Q: The target is a glycosyl transferase from Erwiniaceae, possibly a single domain: MIPKTIHCIWFGGNEFPALEKKCIESWKKNLPEYEIIYWNESNYNNTDPSYIKALKNKKWAYCSDVARLDLLYKYGGIYLDTDMEVTKSLSRFLDNECFLGKESERYINAAIIGAEKNNDFIAACLDAVLESMRSDFIPIPKIMNEVYKKNSFKINVYERDFFYPYNPFAYPVKNLMFSDITPNTHAIHHWNYSWKPSIPERIFNKVKRTLFKKTSKA

The starting minibinder is: MSEKEELTKEEAKEALKELVKFFEGKEKEVLEKLIEVDFDKISEEDFAVIETALDSIEKGARAGPTAEIYDNLEKAIEVLDKYLEEQ

Modelled complex:
């Protein structure tokens, strides 16, 4: 049985933004029996050389990728990204050895992961993430999909309406619609990256405009 | 080629150099290869692959990485490598 523990990871020392605060309040509201553990670079430690290098270089996203898997392996529980809103109790999922959800028809995502401690799928994903950090830094969703596809681990993969009722990358409609919420929906991933770089929109617009301009005045 | 078209290509490469500083992995690789490639040689079909990758980089920066985003970047790298080998 998965323990009633929520692992929240927030590196970098900044205050939670408004969306993330609201998501965390939804956890408190819908998961009152759960212990929420707040992890940061001051209370989470890992001795793997790849992790230490990422930490020294303030690569918070890579540190979070490692920490979520390592914490689930060591303690079990449920990992939630800080942009995951909880709309119903997650207790129905605790009878799983490991569970997660589809972000689309073909791909799983790492924004919610539940596992018993010492879970073999979690261990395989952790090993692959650490190995990736020694080479090309493959993002955790790609790694987890590869581990899932190549192996026959016993995990429960819920359909997308459970935790990812909308997806601005896989579908034409980019906004969450009321009709996306079904009786199965227990959480909503809001696609608001914790580690997003502060990039002026004008730079992307300039690249697109200058690179894909169709006008010619020869 | 007109002076305006040459300045536009130079502007694109300068904007890419500014943008690349914000990224590491496959995003950085795509942007670096775009800086080096000859835009005039890229087919309309292959430009569409590159455009999808740039859109993926922008969306991923806001929404976080996904397997689909990563796959789009890999497709763009394959396309760009084809053209860079001809140069």
């Amino acid at each position: 049985m998965i323990p009633k523990t929520i692992h929240c990871i927030w590196f970098g020392g900044n205050e939670f933004p408004a969306l993330e605060k609201k998501c965390i309040e939804s956890w408190k509201k819908n998961l009152p029996e759960y212990e929420i553990i707040y992890w940061n670079e001051s209370n989470y430690n890992n001795t793997d050389p790849s992790y230490i290098k990422a930490l020294k270089n303030k690569k918070w996203a890579y540190c979070s990728d490692v920490a979520r898997l390592d914490l689930l392996y060591k303690y079990g529980g449920i990992y939630l990204d800080t942009d995951m809103e909880v709309t119903k109790s997650l207790s129905r999922f605790l009878d799983n050895e490991c569970f997660l959800g589809k972000e689309s028809e073909r791909y799983i995502n790492a924004a919610i992961i539940g596992a018993e401690k010492n879970n073999d799928f979690i261990a395989a994903c952790l090993d692959a993430v650490l190995e990736s950090m020694r080479s090309d830094f493959i993002p955790i969703p790609k790694i987890m999909n590869e581990v899932y596809k190549k192996n026959s681990f016993k995990i429960n993969v819920y359909e997308r309406d459970f935790f990812y009722p909308y997806n601005p990358f896989a579908y034409p409609v980019k906004n969450l619609m009321f009709s996306d919420i079904t009786p199965n929906t227990h959480a909503i991933h809001h696609w608001n990256y914790s580690w997003k770089p502060s990039i002026p929109e004008r730079i992307f617009n300039k690249v697109k405009r200058t690179l894909f301009k169709k006008t010619s005045k020869a | 080629m007109s002076e305006k078209e040459e300045l536009t290509k130079e502007e694109a490469k300068e904007a890419l150099k500014e943008l690349v500083k914000f990224f590491e992995g496959k995003e950085k690789e795509v942007l670096e290869k775009l800086i080096e490639v000859d835009f005039d040689k890229i087919s309309e079909e292959d430009f569409a692959v590159i455009e999808t990758a740039l859109d993926s980089i922008e969306k991923g920066a806001r929404a976080g990485p996904t397997a689909e985003i990563y796959d789009n970047l890999e497709k763009a790298i394959e396309v760009l490598d084809k053209y860079l080998e001809e140069q």

A: All structures and binding outcomes here come from computation rather than measurement.

Q: In the binder, Ala12 (helix 1) touches target Thr210 and Leu211, and Ala67 (helix 4) touches target Tyr107, Lys142 and Asn145. True or false: A12Y with A67M is predicted to outperform the start.

A: False, they roughly tie, so the start remains the reference. Tyr12 adds target Val207, while Met67 adds target Pro141 and a backbone hydrogen bond to Glu103. Lost contacts along binder helix 1 may offset these gains.

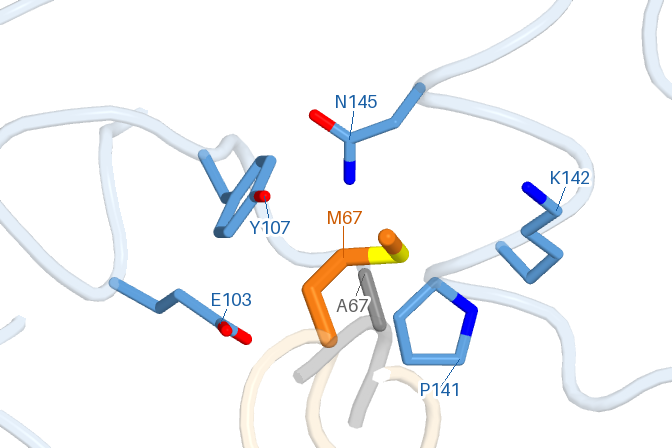
A67M beside target Glu103, Tyr107 and Pro141, with the old side chain gray, the new orange and the target blue. Only one of the repeated predictions is pictured each time, with dashes for its possible hydrogen bonds; the text goes by what most predictions agree on, which may be fewer bonds.

Q: Binder Glu11 grazes target Lys206 and Thr210; binder Leu54 (helix 3) meets target Val207 and Phe212. Do E11Y and L54F favour predicted binding?

A: They strongly disfavour it. No reliable complex emerges, so contacts cannot explain why.

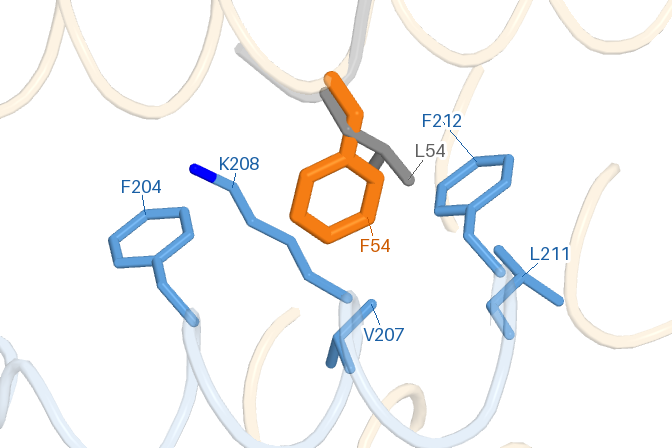
L54F overlaid on the earlier pose, near target Phe204, Val207 and Phe212.

Q: With L54F and A67M together, replacing the same leucine and alanine, is modelled binding tighter or looser?

A: Much tighter, and this becomes the reference. Phe54 touches target Phe204, Val207, Lys208 and Phe212, while Met67 makes the contacts seen before. Both larger side chains probably bury more nonpolar surface, though neither is tested alone. The previous collapse may therefore involve E11Y.

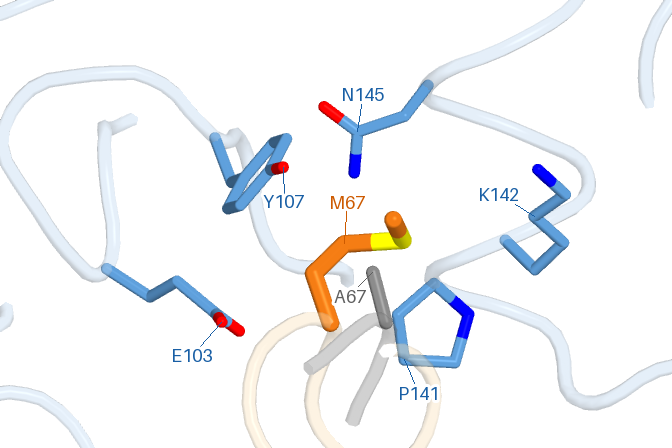
A67M among target Tyr107, Pro141, Lys142 and Asn145.

Q: Binder Phe22 rests on target Pro197 and Ile199. Binder Arg62 touches target Lys196 and shares a backbone hydrogen bond with Tyr193. What is the verdict on F22H with R62I?

A: Favourable; predicted binding rises, giving a new reference. His22 retains only target Ile199, and Ile62 keeps both of arginine's contacts. Removing a positive charge beside target Lys196 may help, but the contacts do not settle it.

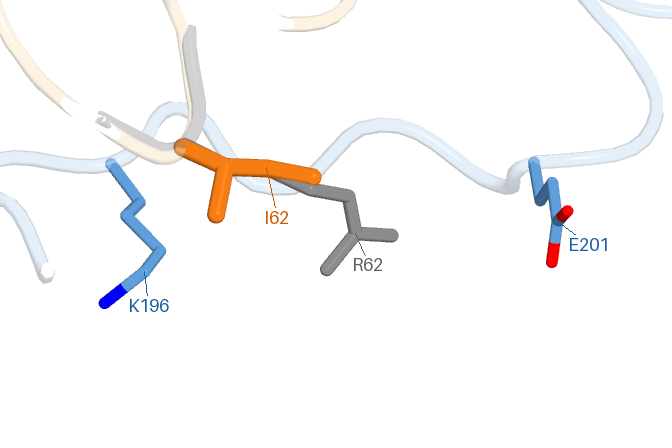
R62I near target Lys196 and Glu201.

Q: In binder helix 3, Glu51 touches target Phe212 and Ala61 touches target Pro197. True or false: E51D with A61F should beat the reference.

A: False, it is predicted to fall far behind. Asp51 keeps its contact, and Phe61 adds target Lys196, Ile199 and Phe204, but binder Ile62 loses target Lys196. The ring may crowd its neighbours, or aspartate may weaken the helix.

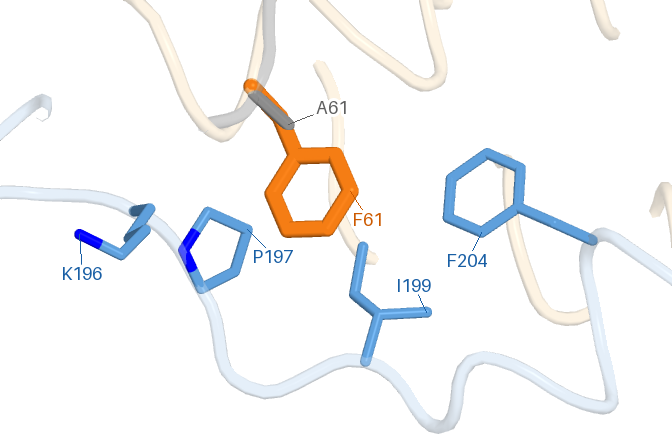
A61F among target Lys196, Pro197, Ile199 and Phe204.

Q: Binder loop residue Glu24 forms a salt bridge with target Lys59 and touches Tyr62; binder Phe47 lies against target Phe212. How do E24L and F47E affect predicted binding?

A: They disfavour it. Leu24 gains target Phe137 but loses the salt bridge. Glu47 still touches target Phe212 and hydrogen-bonds to the Lys213 backbone, perhaps poor compensation for an aromatic pairing.

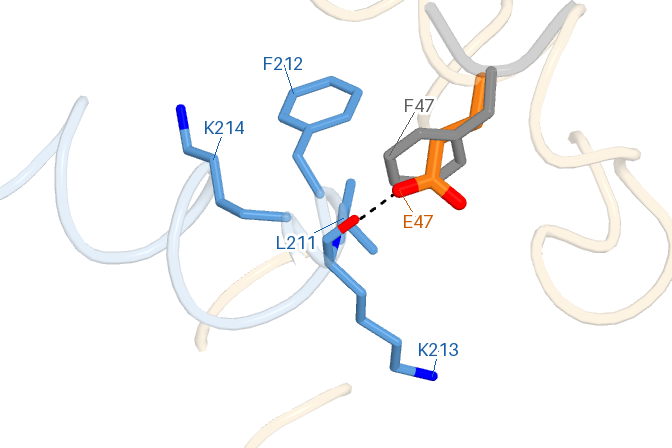
F47E near target Phe212 and Lys213.

Q: Binder Ile57 skims target Phe204. Binder Glu68 hydrogen-bonds to target Ser104 and touches Phe169, Ala170 and the like-charged Glu103. Is the I57V, E68L variant expected to bind more tightly or more loosely?

A: More loosely. Val57 stays marginal, and Leu68 keeps only target Phe169 and Ala170. The lost hydrogen bond may outweigh any relief from repulsion.

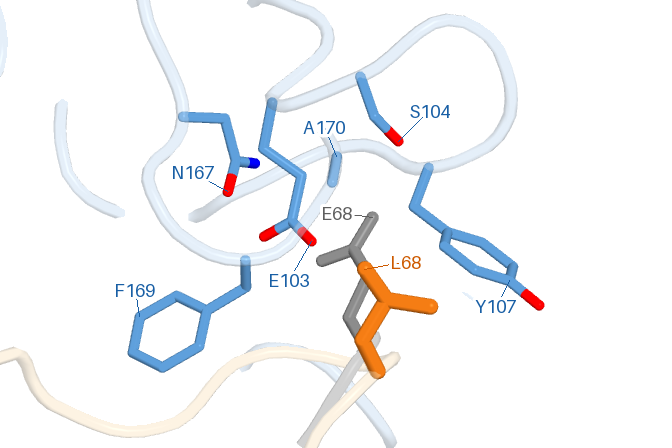
E68L near target Glu103, Ser104 and Phe169.

Q: Binder loop residue Gly25 brushes target Asp136 and Phe137, while binder Met67 nestles among target Tyr107, Pro141, Lys142 and Asn145. What about G25V with M67I?

A: Very unfavourable; predicted binding drops, with no dependable pose. Branched side chains might strain the loop or fit methionine's site poorly.

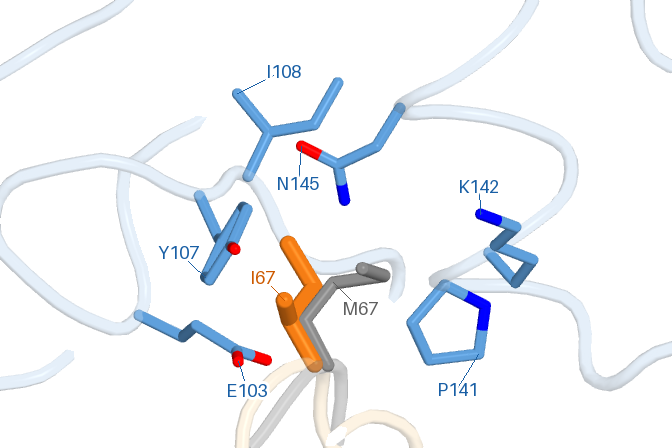
M67I overlaid on the earlier pose, near target Tyr107, Pro141 and Lys142.

Q: Binder Ile57 grazes target Phe204, and binder Ala63 sits against target Phe169 and Trp191. True or false: I57L with A63L would outperform the reference.

A: False, it is predicted to do far worse. Leu57 meets target Phe204 more fully and Leu63 adds target Pro168, but binder positions 12, 39 and 62 lose contacts. The added bulk may shift the binder.

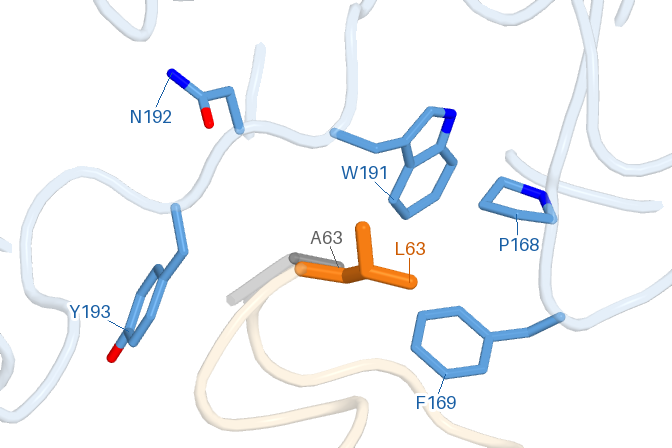
A63L beside target Pro168, Phe169 and Trp191.

Q: Binder Leu19 touches target Ile199, Ile203 and Phe204, and binder Glu24 pairs with target Lys59. Do L19I and E24R help or hinder modelled binding?

A: They hinder it greatly. Ile19 keeps the same partners. Arg24 hydrogen-bonds to target Tyr62 and touches Phe137, but the salt bridges to target Lys59 and, from binder Glu58, to Lys208 disappear. Reversing the charge near a lysine is a plausible cost.

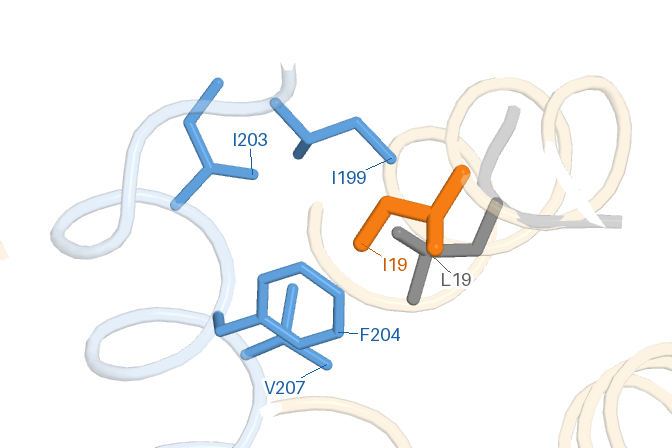
L19I against target Ile199, Ile203 and Phe204.

Q: Binder Glu58 touches target Phe204 and pairs with Lys208; binder Ala61 meets target Pro197. Do E58N and A61G tighten or loosen predicted binding?

A: They loosen it sharply. Asn58 keeps target Phe204 without the salt bridge, and Gly61 merely brushes target Lys196. Both losses could matter, and glycine tends to destabilize helices.

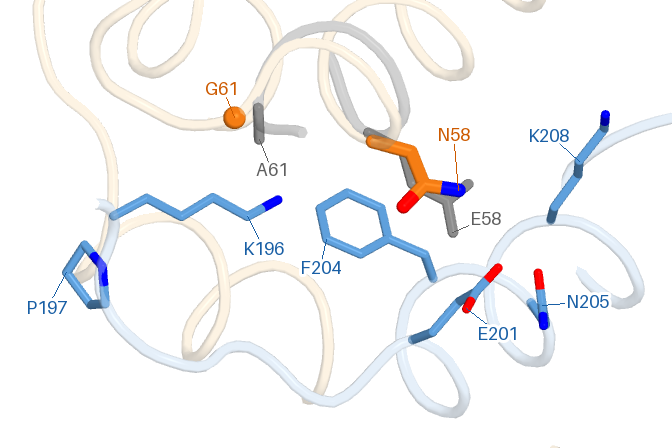
E58N and A61G near target Pro197, Phe204 and Lys208.

Q: Binder Ile57 lightly touches target Phe204, as binder loop residue Gly64 does target Tyr193. What verdict does I57L with G64V get?

A: Strongly unfavourable in the predictions. Leu57 stays peripheral. Val64 reaches target Phe169 and Trp191, but binder Ile62 loses its backbone hydrogen bond and Ala61 leaves target Pro197. This turn may need glycine, although I57L also appeared in an earlier poor variant.

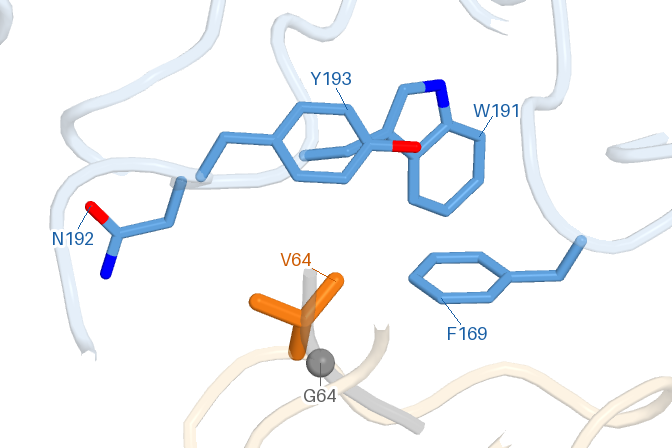
G64V near target Phe169, Trp191 and Tyr193.

Q: Binder Glu58 pairs with target Lys208, and binder Ala63 touches target Phe169 and Trp191. True or false: E58D with A63V improves computed binding.

A: False, it underperforms. Asp58 preserves the salt bridge and Val63 both aromatic contacts, while binder Met67 loses target Pro141. The contacts explain little, but both new residues suit helices less well.

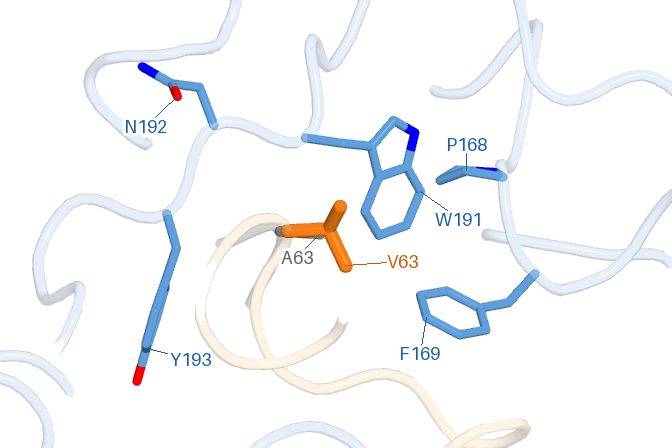
A63V beside target Phe169 and Trp191.

Q: Binder Ala12 meets target Thr210 and Leu211, and binder Gly25 lies near target Asp136 and Phe137. Do A12I and G25V favour predicted binding?

A: They heavily disfavour it, leaving no trustworthy pose. Both variants containing G25V behave this way, which casts suspicion on it without isolating it.

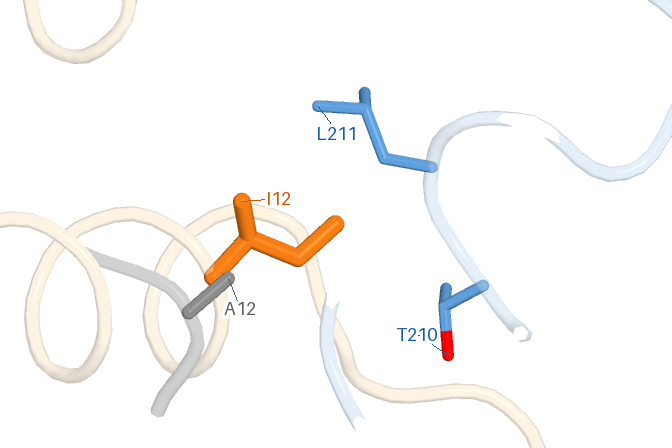
A12I near target Thr210 and Leu211.

Q: Binder His22 touches target Ile199; binder loop residue Phe39 touches target Leu211 and Phe212. With H22R and F39V, is expected binding tighter or looser?

A: Looser. Arg22 keeps its contact and adds a hydrogen bond to the target Ser198 backbone, but Val39 no longer reaches target Phe212. The smaller side chain probably covers that greasy patch less well.

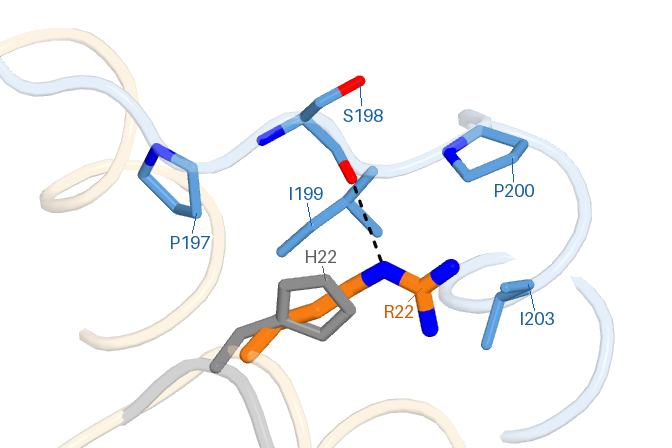
H22R near target Ser198 and Ile199.

Q: Which design is best overall?

A: The one carrying F22H, L54F, R62I and A67M, predicted to bind far better than the start: MSEKEELTKEEAKEALKELVKHFEGKEKEVLEKLIEVDFDKISEEDFAVIETAFDSIEKGAIAGPTMEIYDNLEKAIEVLDKYLEEQ

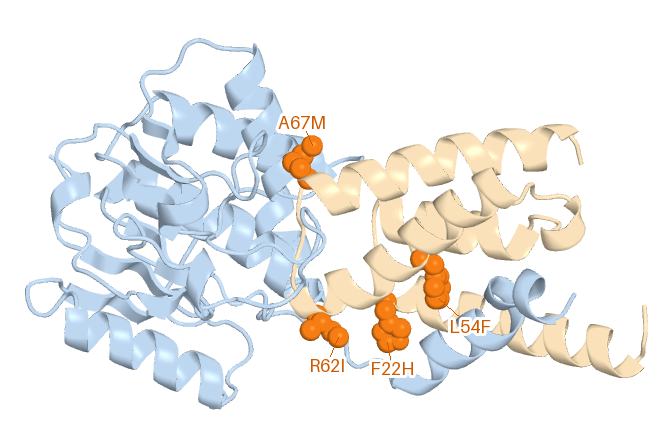
The final complex, target pale blue and binder pale orange, with changed side chains as orange spheres.

Q: What does this target want from a binder?

A: The predictions favour nonpolar cover along the target helix from Ile199 to Phe212, supplied by binder Leu19, Phe23, Phe39, Phe47 and Phe54. At a second patch, they favour a long, flexible methionine at binder position 67, beside target Tyr107 and Pro141. Binder Ile62 offers an uncharged side chain near target Lys196 and a backbone bond to Tyr193.

They also favour keeping binder glutamates at 24, 58 and 68, facing target Lys59, Lys208 and Ser104, along with alanines at 61 and 63 and glycines at 25 and 64. Because substitutions come in pairs, these individual preferences are inferences. The things to avoid appear to be lost salt bridges, smaller side chains around target Phe212, and bulk in the binder's tight turns, even when it adds contacts.